An arginine on one helix of a plasmid stabilization system protein from Cyanophyceae marks the edge of the site considered here, beside a patch of hydrophobic side chains and a short strand. The binder is a nanobody, numbered sequentially along its chain and not by an antibody scheme. All structures are models, and every effect on binding is calculated from them, not measured.

Target sequence: MEVQFSKRAVRFLKKQDAKTADRIRQKILQLQSMLEVEGVIPFNELDIKKLKGQWDGYFRLRIGQIRVIFTVVAGEIEVLLIYDIDVRGSVYE

Starting nanobody: QVQLVESGGGLVQVGGSLRLSCVVSGSIFSLAFIGWYRQAPGKRREMVADIYSANNIDYAGSVKGRFTISRDNAKKTSYLQMNNVKPEDTGVYYCRLSFSGDYWGQGTQVTVSS

Modelled complex:
Amino acid sequence: MEVQFSKRAVRFLKKQDAKTADRIRQKILQLQSMLEVEGVIPFNELDIKKLKGQWDGYFRLRIGQIRVIFTVVAGEIEVLLIYDIDVRGSVYE
Amino acid sequence: QVQLVESGGGLVQVGGSLRLSCVVSGSIFSLAFIGWYRQAPGKRREMVADIYSANNIDYAGSVKGRFTISRDNAKKTSYLQMNNVKPEDTGVYYCRLSFSGDYWGQGTQVTVSS
Repeated sequence: MEVQFSKRAVRFLKKQDAKTADRIRQKILQLQSMLEVEGVIPFNELDIKKLKGQWDGYFRLRIGQIRVIFTVVAGEIEVLLIYDIDVRGSVYE
Repeated sequence: QVQLVESGGGLVQVGGSLRLSCVVSGSIFSLAFIGWYRQAPGKRREMVADIYSANNIDYAGSVKGRFTISRDNAKKTSYLQMNNVKPEDTGVYYCRLSFSGDYWGQGTQVTVSS
């Protein structure tokens, strides 16, 4: 499984201090690993919520006050797409 | 412990090509952002290229279309392919690993002869 970041996600990550960036990195690695091994979204192990409406097929991973919006794209190789990262998550429900 | 070792530098003629390699040792390579930076004598270190993921790469305007950054996660290696080199490309090229910590290699010298 390949991990890809949107430009918005990269921009957010570049603004974080090393400790915060490491927390986000570790959680994304955990999400990737569990998706590869178990083949399912690990709702019980991570703070994940499925999004609705126009965001159907997207998920929100919470890391403290940080929200990670992601999806899994099927293809020749499955892709974990980190669509957005922000603070307080008010943009997505 | 994280170590970055650049190689492939040397003397290259104007208009020529050179490929730099950065081998990362240690536990941190997955999801790290990898960049190549350069420093000419008397100048500040400047970004040349950053690769965040296969589809999210930034280049300095001065090298866009001439240089290509890539990564091989299995080998924990980044490459910088330098084509159509110019005298202003002369400098020490450093590999950088970021997104969790900030690690730099010792650099490899590239000298473009006219």

In the starting design, the nanobody's CDR1 and CDR3 both reach that arginine, R25. Its L31, F33 and F99 cover the target's V3, F5, V10, L13, A21, I28 and L29, while CDR2 runs along target residues Q4 to S6 and touches V10 and K14. Each variant carries one edit to the nanobody and is compared with the working design, the best so far.

## Variant 1: F99L

F99L is predicted to be severely damaging. In CDR3, F99 rests against the target's F5, L13, A21 and R25, bridging the strand and the helices. With leucine, the model cannot place the nanobody reliably. Leucine is still hydrophobic, so the likely shortfall is the reach and flat face of the ring. F99 stays.

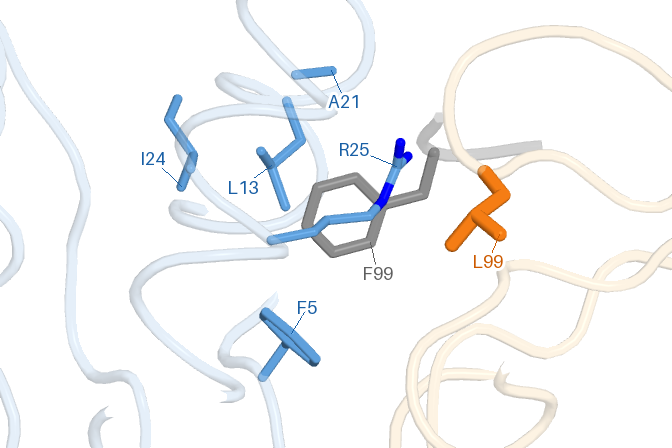
F99L near F5, L13, A21, I24 and R25, with the old side chain in gray, the new one in orange and target residues in blue. The close-ups each come from a single predicted structure, whose polar contacts are dashed; some don't hold up in repeat predictions, and the text doesn't count them.

## Variant 2: S30D

The calculation strongly favors S30D. This CDR1 residue keeps its backbone hydrogen bond to the target's R25 and, as aspartate, also contacts L29. In CDR2, A54 and N55 gain backbone hydrogen bonds to the target's Q4, while the earlier N55 bond to Q4 disappears. A negative charge near R25 plausibly helps, although no salt bridge appears. The variant becomes the working design.

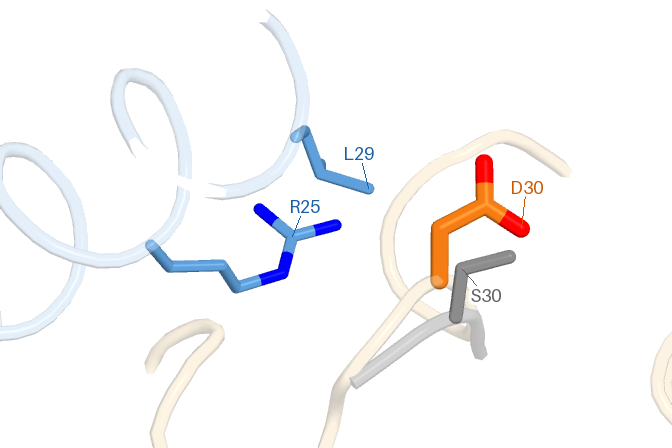
S30D beside the target's R25 and L29.

## Variant 3: F33R

With F33R, the nanobody is far less likely to bind, by the model. F33 of CDR1 sits against the target's F5, V10 and L13, and the arginine variant has no dependable docked arrangement. These nonpolar side chains offer nothing to compensate a buried charge, which probably explains the result. The edit is dropped.

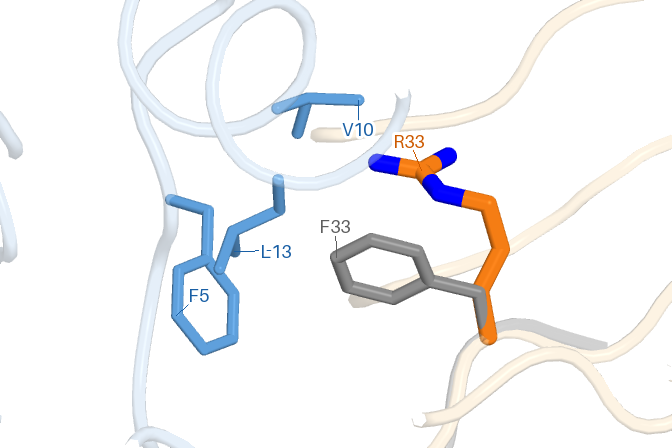
F33R, overlaid on the earlier design's pose, with the target's F5, V10 and L13.

## Variant 4: D30L

D30L is predicted to weaken binding sharply. D30 bonds to the target's R25 through its backbone and touches L29, whereas the leucine variant yields no trustworthy pose. Leucine might seem a natural partner for L29, but it removes the negative charge beside R25, and added hydrophobicity apparently cannot replace that. D30 is retained.

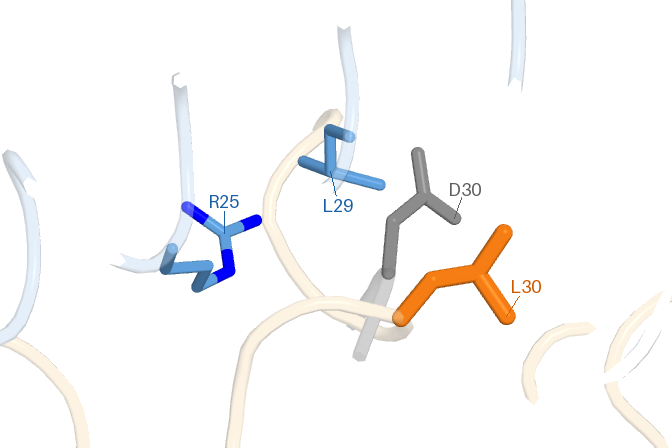
D30L, superimposed on the earlier design's pose, near the target's R25 and L29.

## Variant 5: D30E

D30E is disfavored by the calculation. Glutamate preserves the charge, the backbone bond to the target's R25 and the contact with L29, and the nanobody's I28 even adds a backbone bond to R25. The contacts therefore do not explain the decline. Perhaps the longer, more flexible side chain positions its carboxylate less well. The working design keeps aspartate.

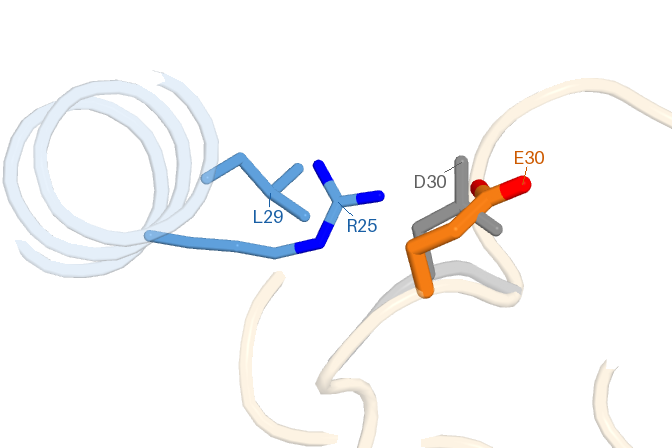
D30E with the target's R25 and L29.

## Variant 6: D30K

Binding is predicted to diminish greatly with D30K. The backbone bond to the target's R25 persists and the nanobody's I28 gains one, but the L29 contact goes, as do the backbone bonds from A54 and N55 to the target's Q4. Lysine presumably suffers repulsion from R25, consistent with the milder penalty for glutamate. It is not adopted.

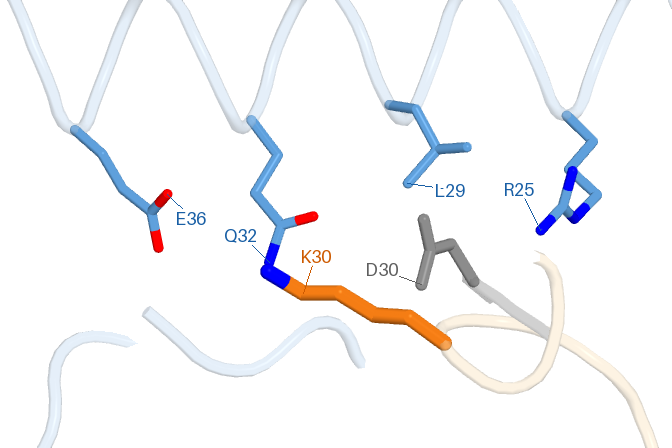
D30K among the target's R25, L29, Q32 and E36.

## Variant 7: I28E

I28E is predicted to be advantageous. The nanobody's residue 28, in CDR1, only grazes the target's R25 both before and after the edit, so no new contact accounts for the gain. Electrostatic attraction acts beyond touching distance, however, and an exposed glutamate may suit the arginine's surroundings better than isoleucine does. E28 joins D30 in the working design.

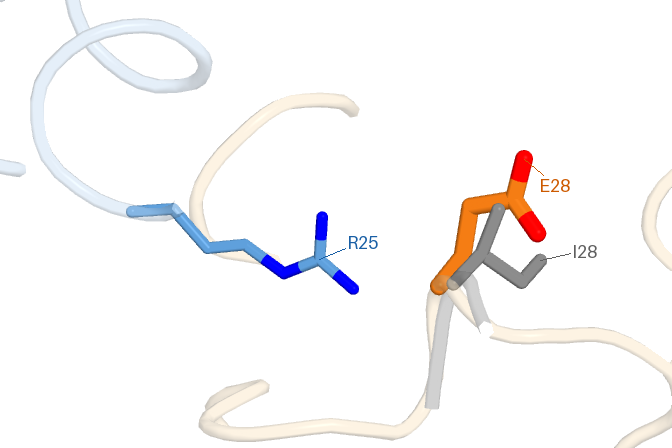
I28E next to the target's R25.

## Variant 8: A54S

The calculation strongly disfavors A54S. In CDR2, serine keeps alanine's backbone bond to the target's Q4 and adds hydrogen bonds to E2 and Q4. Yet the pose shifts: the nanobody's S27 and D30 lose their backbone bonds to R25, and D30 leaves L29. The local gain seems to come at the expense of CDR1's seating, and A54 is kept.

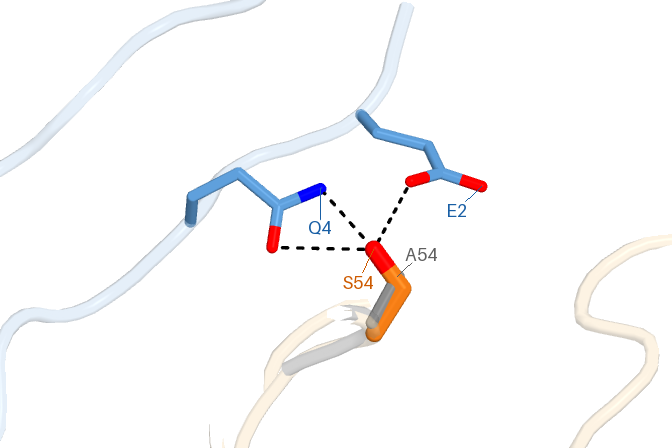
A54S alongside the target's E2 and Q4.

## Variant 9: S100Y

S100Y is predicted to be highly damaging. S100 of CDR3 fits against the target's A21 and D22 and forms a hydrogen bond with D22. Tyrosine makes only glancing contact with D22. Both residues carry a hydroxyl, but tyrosine's lies beyond a bulky ring, probably too far out to serve the same partner. Serine remains.

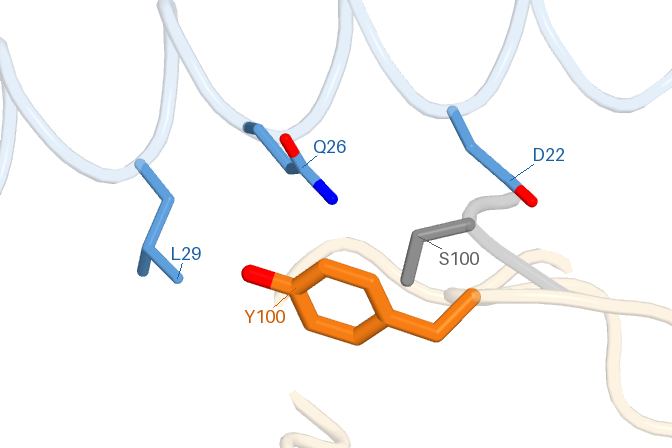
S100Y, with the old binder laid onto the new pose, near the target's D22, Q26 and L29.

## Variant 10: D30W

By the model, D30W makes the nanobody much less likely to bind. Tryptophan retains both the backbone bond to the target's R25 and the contact with L29, so the contacts alone give no explanation. Taken together, the substitutions at position 30 suggest that a short acidic side chain matters more than surface area. D30 carries forward.

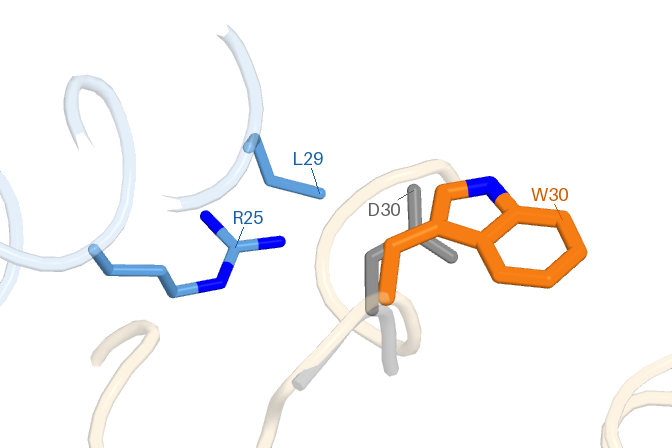
D30W against the target's R25 and L29.

## Variant 11: D58E

D58E is predicted to be tolerated, with essentially no change in binding. Neither aspartate nor glutamate at this CDR2 position makes a persistent contact with the target. Lengthening a peripheral side chain while conserving its charge would be expected to matter little. With nothing gained, the working design keeps D58.

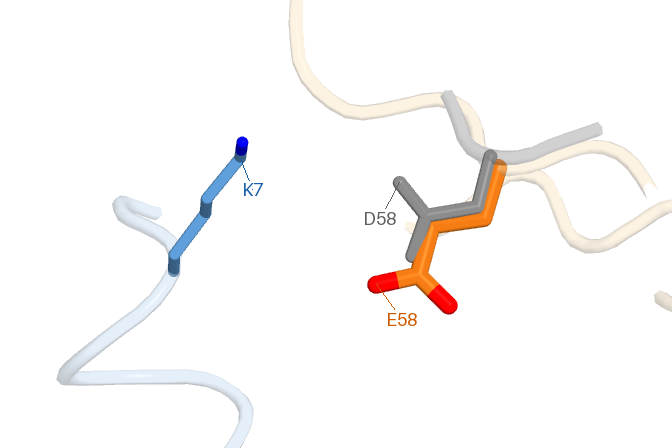
D58E and the target's K7.

## Variant 12: Y52F

Y52F is predicted to weaken binding substantially. In CDR2, Y52 lies against the target's V10 and K14 and hydrogen-bonds to K14. Phenylalanine lacks only the hydroxyl, yet the model finds no convincing pose for the variant. This suggests that the polar tip helps fix the ring in place. The edit is set aside.

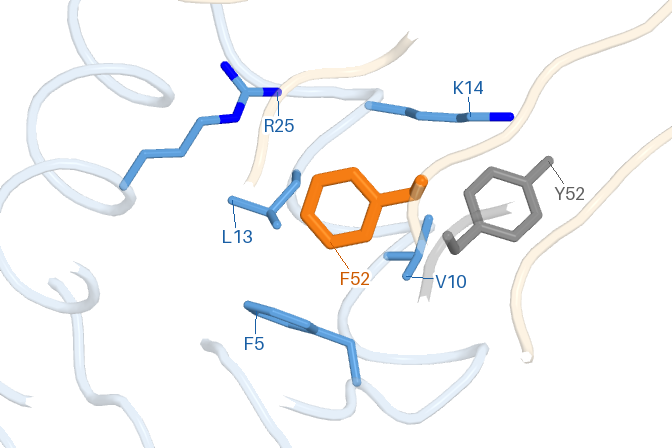
Y52F with the target's F5, V10, L13, K14 and R25.

## Variant 13: G101V

G101V is heavily disfavored by the calculation. G101 in CDR3 has no lasting target contact, and valine merely brushes the target's A18. Elsewhere, D30 loses the target's L29, and N55 loses both its backbone bond and its packing with Q4. Glycine may permit a loop shape that branched valine cannot, with consequences across the interface. G101 stays.

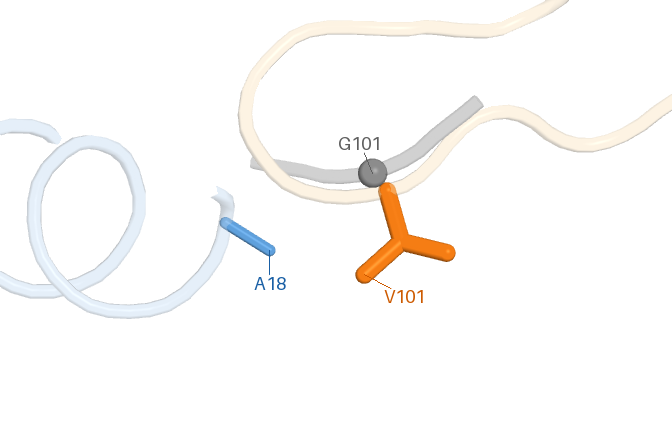
G101V near the target's A18.

## Variant 14: N56F

N56F is predicted to diminish binding. N56 of CDR2 hydrogen-bonds to the backbone of the target's F5. Phenylalanine instead spreads over S6, K7 and V10, while the backbone bonds from A54 and N55 to Q4 vanish. Broader packing appears a poor exchange for directional bonds along the strand, and asparagine is retained.

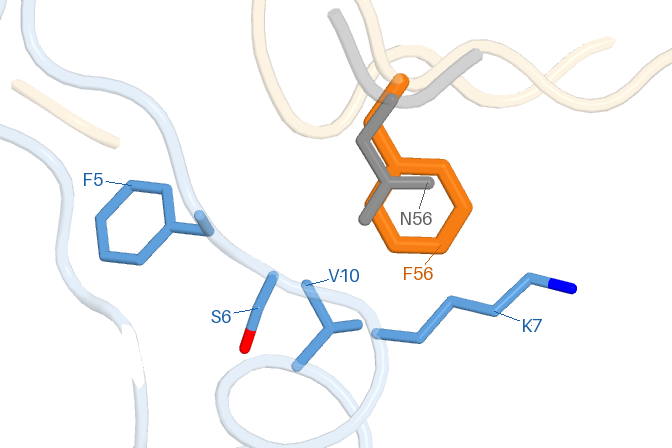
N56F beside the target's F5, S6, K7 and V10.

## Variant 15: L31D

The L31D variant is far less likely to bind, by the model. L31 of CDR1 nestles among the target's V3, R25, I28 and L29, and aspartate leaves the placement uncertain. Although R25 is close, these surroundings are mostly nonpolar, so stripping water from a carboxylate probably costs too much. Unlike its neighbor at position 30, L31 seems to need hydrophobicity, and it is kept.

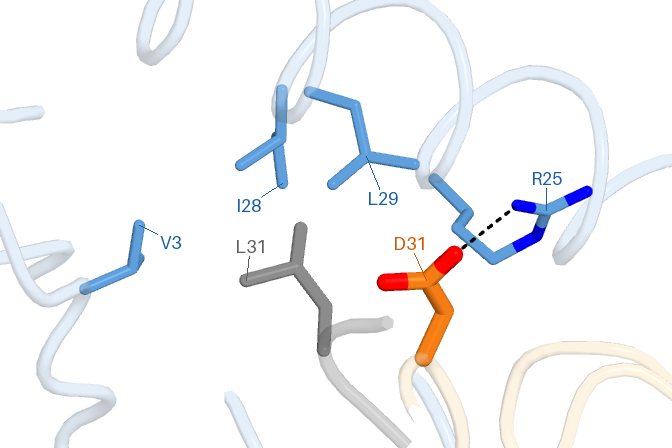
L31D among the target's V3, R25, I28 and L29.

## Variant 16: S53G

A large loss of binding is predicted for S53G. S53 in CDR2 contacts the target's Q4 and hydrogen-bonds to both Q4 and the F5 backbone, whereas glycine scarcely reaches F5. S100 gains contact with R25, but S27 loses its backbone bond there, and A54 and N55 lose theirs to Q4. Serine likely holds the loop in register with the strand, and it stays.

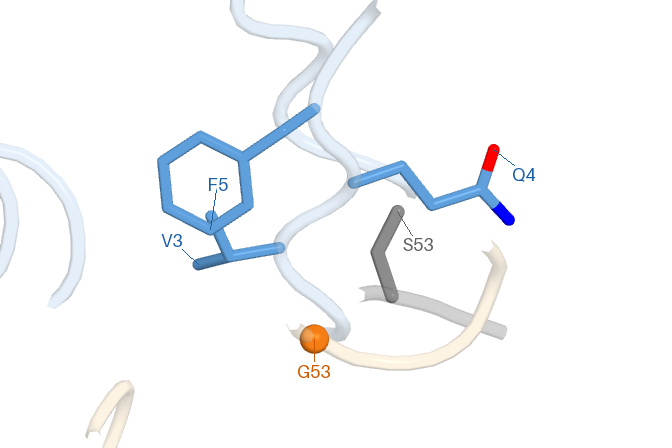
S53G along the target's V3, Q4 and F5.

## Variant 17: Y52D

Y52D is predicted to be very damaging. Tyrosine's contacts with the target's V10 and K14 give way to a complex the model cannot resolve with confidence. Aspartate could in principle pair with K14, but it may be too short, and it offers no ring to cover V10. The working design is unchanged.

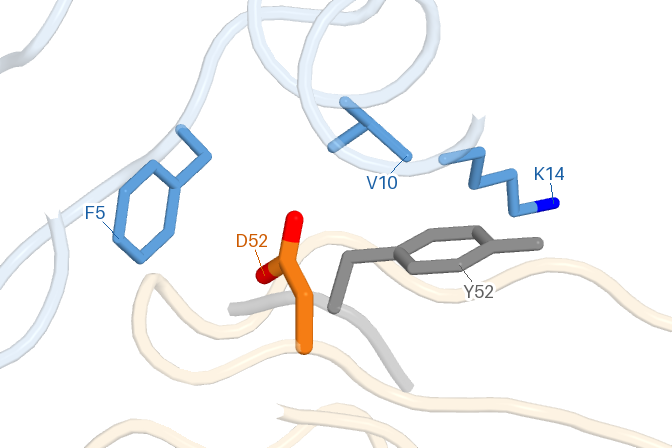
Y52D, placed onto the earlier design's pose, with the target's F5, V10 and K14.

## Variant 18: Y52V

The calculation disfavors Y52V by a wide margin. Valine touches the target's F5 and V10 but gives up K14, which now contacts the nanobody's F33 and forms a salt bridge with its D50. S100 also reaches R25. However, S53 loses its Q4 packing and F5 backbone bond, and A54 its backbone bond to Q4. All the replacements at position 52 suggest that ring and hydroxyl are needed together, and Y52 remains.

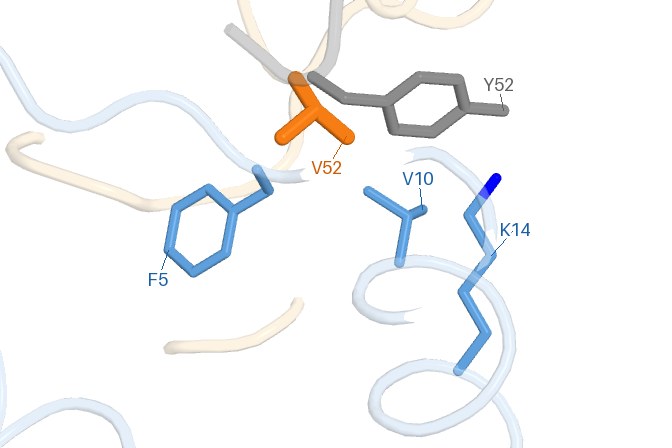
Y52V near the target's F5, V10 and K14.

## Variant 19: F29M

F29M is predicted to weaken binding markedly. F29 of CDR1 only skims the target's R25, and methionine makes no consistent contact. S100 picks up R25 but leaves A21, S27 loses its backbone bond to R25, and D30 loses the target's L29. The phenylalanine may support the shape of CDR1 from within, and the edit is not kept.

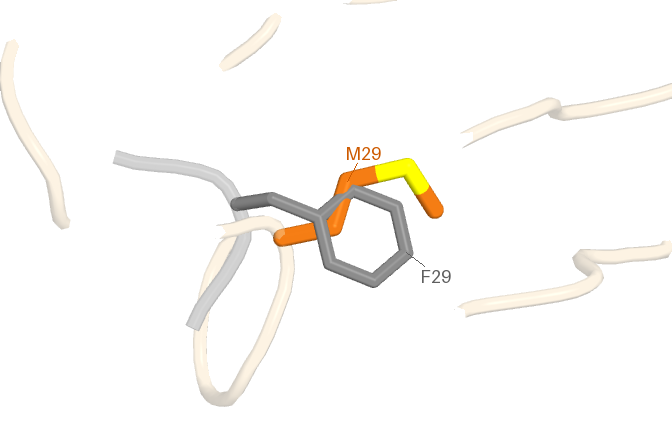
F29M, with no target residue close enough to be drawn.

## The resulting design

The best design overall carries I28E/S30D and is predicted to bind far more strongly than the starting nanobody, with a confidently modelled interface.

Final sequence: QVQLVESGGGLVQVGGSLRLSCVVSGSEFDLAFIGWYRQAPGKRREMVADIYSANNIDYAGSVKGRFTISRDNAKKTSYLQMNNVKPEDTGVYYCRLSFSGDYWGQGTQVTVSS

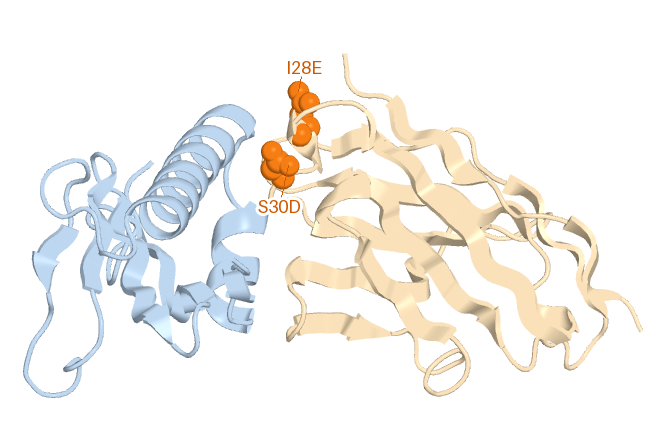
The whole final complex, with the target in pale blue, the binder in pale orange and the I28E/S30D side chains as orange spheres.

## What the predictions favor

The predictions favor a hydrophobic center built from the nanobody's L31, F33 and F99: leucine against the target's V3, I28 and L29, and aromatic rings around F5 and L13. Y52 extends this center, covering the target's V10 while its hydroxyl end lies by K14.

Around the center, compact polar side chains are preferred. S53 and N56 bond to the target's strand at Q4 and F5, supported by the backbone of A54 and N55, while S100 engages D22. Near the target's R25, where S27 and D30 make backbone bonds, the calculation favors acidic residues: aspartate at nanobody position 30 and glutamate at 28.

The predictions argue against charge at positions 31 and 33, a smaller residue at 99, a basic or hydrophobic one at 30, and bulk at 100. They also favor keeping F29 and G101, which hardly touch the target but may shape their loops. Extra contacts, as at positions 54 and 56, are disfavored when they come with the loss of existing backbone bonds to R25 or Q4.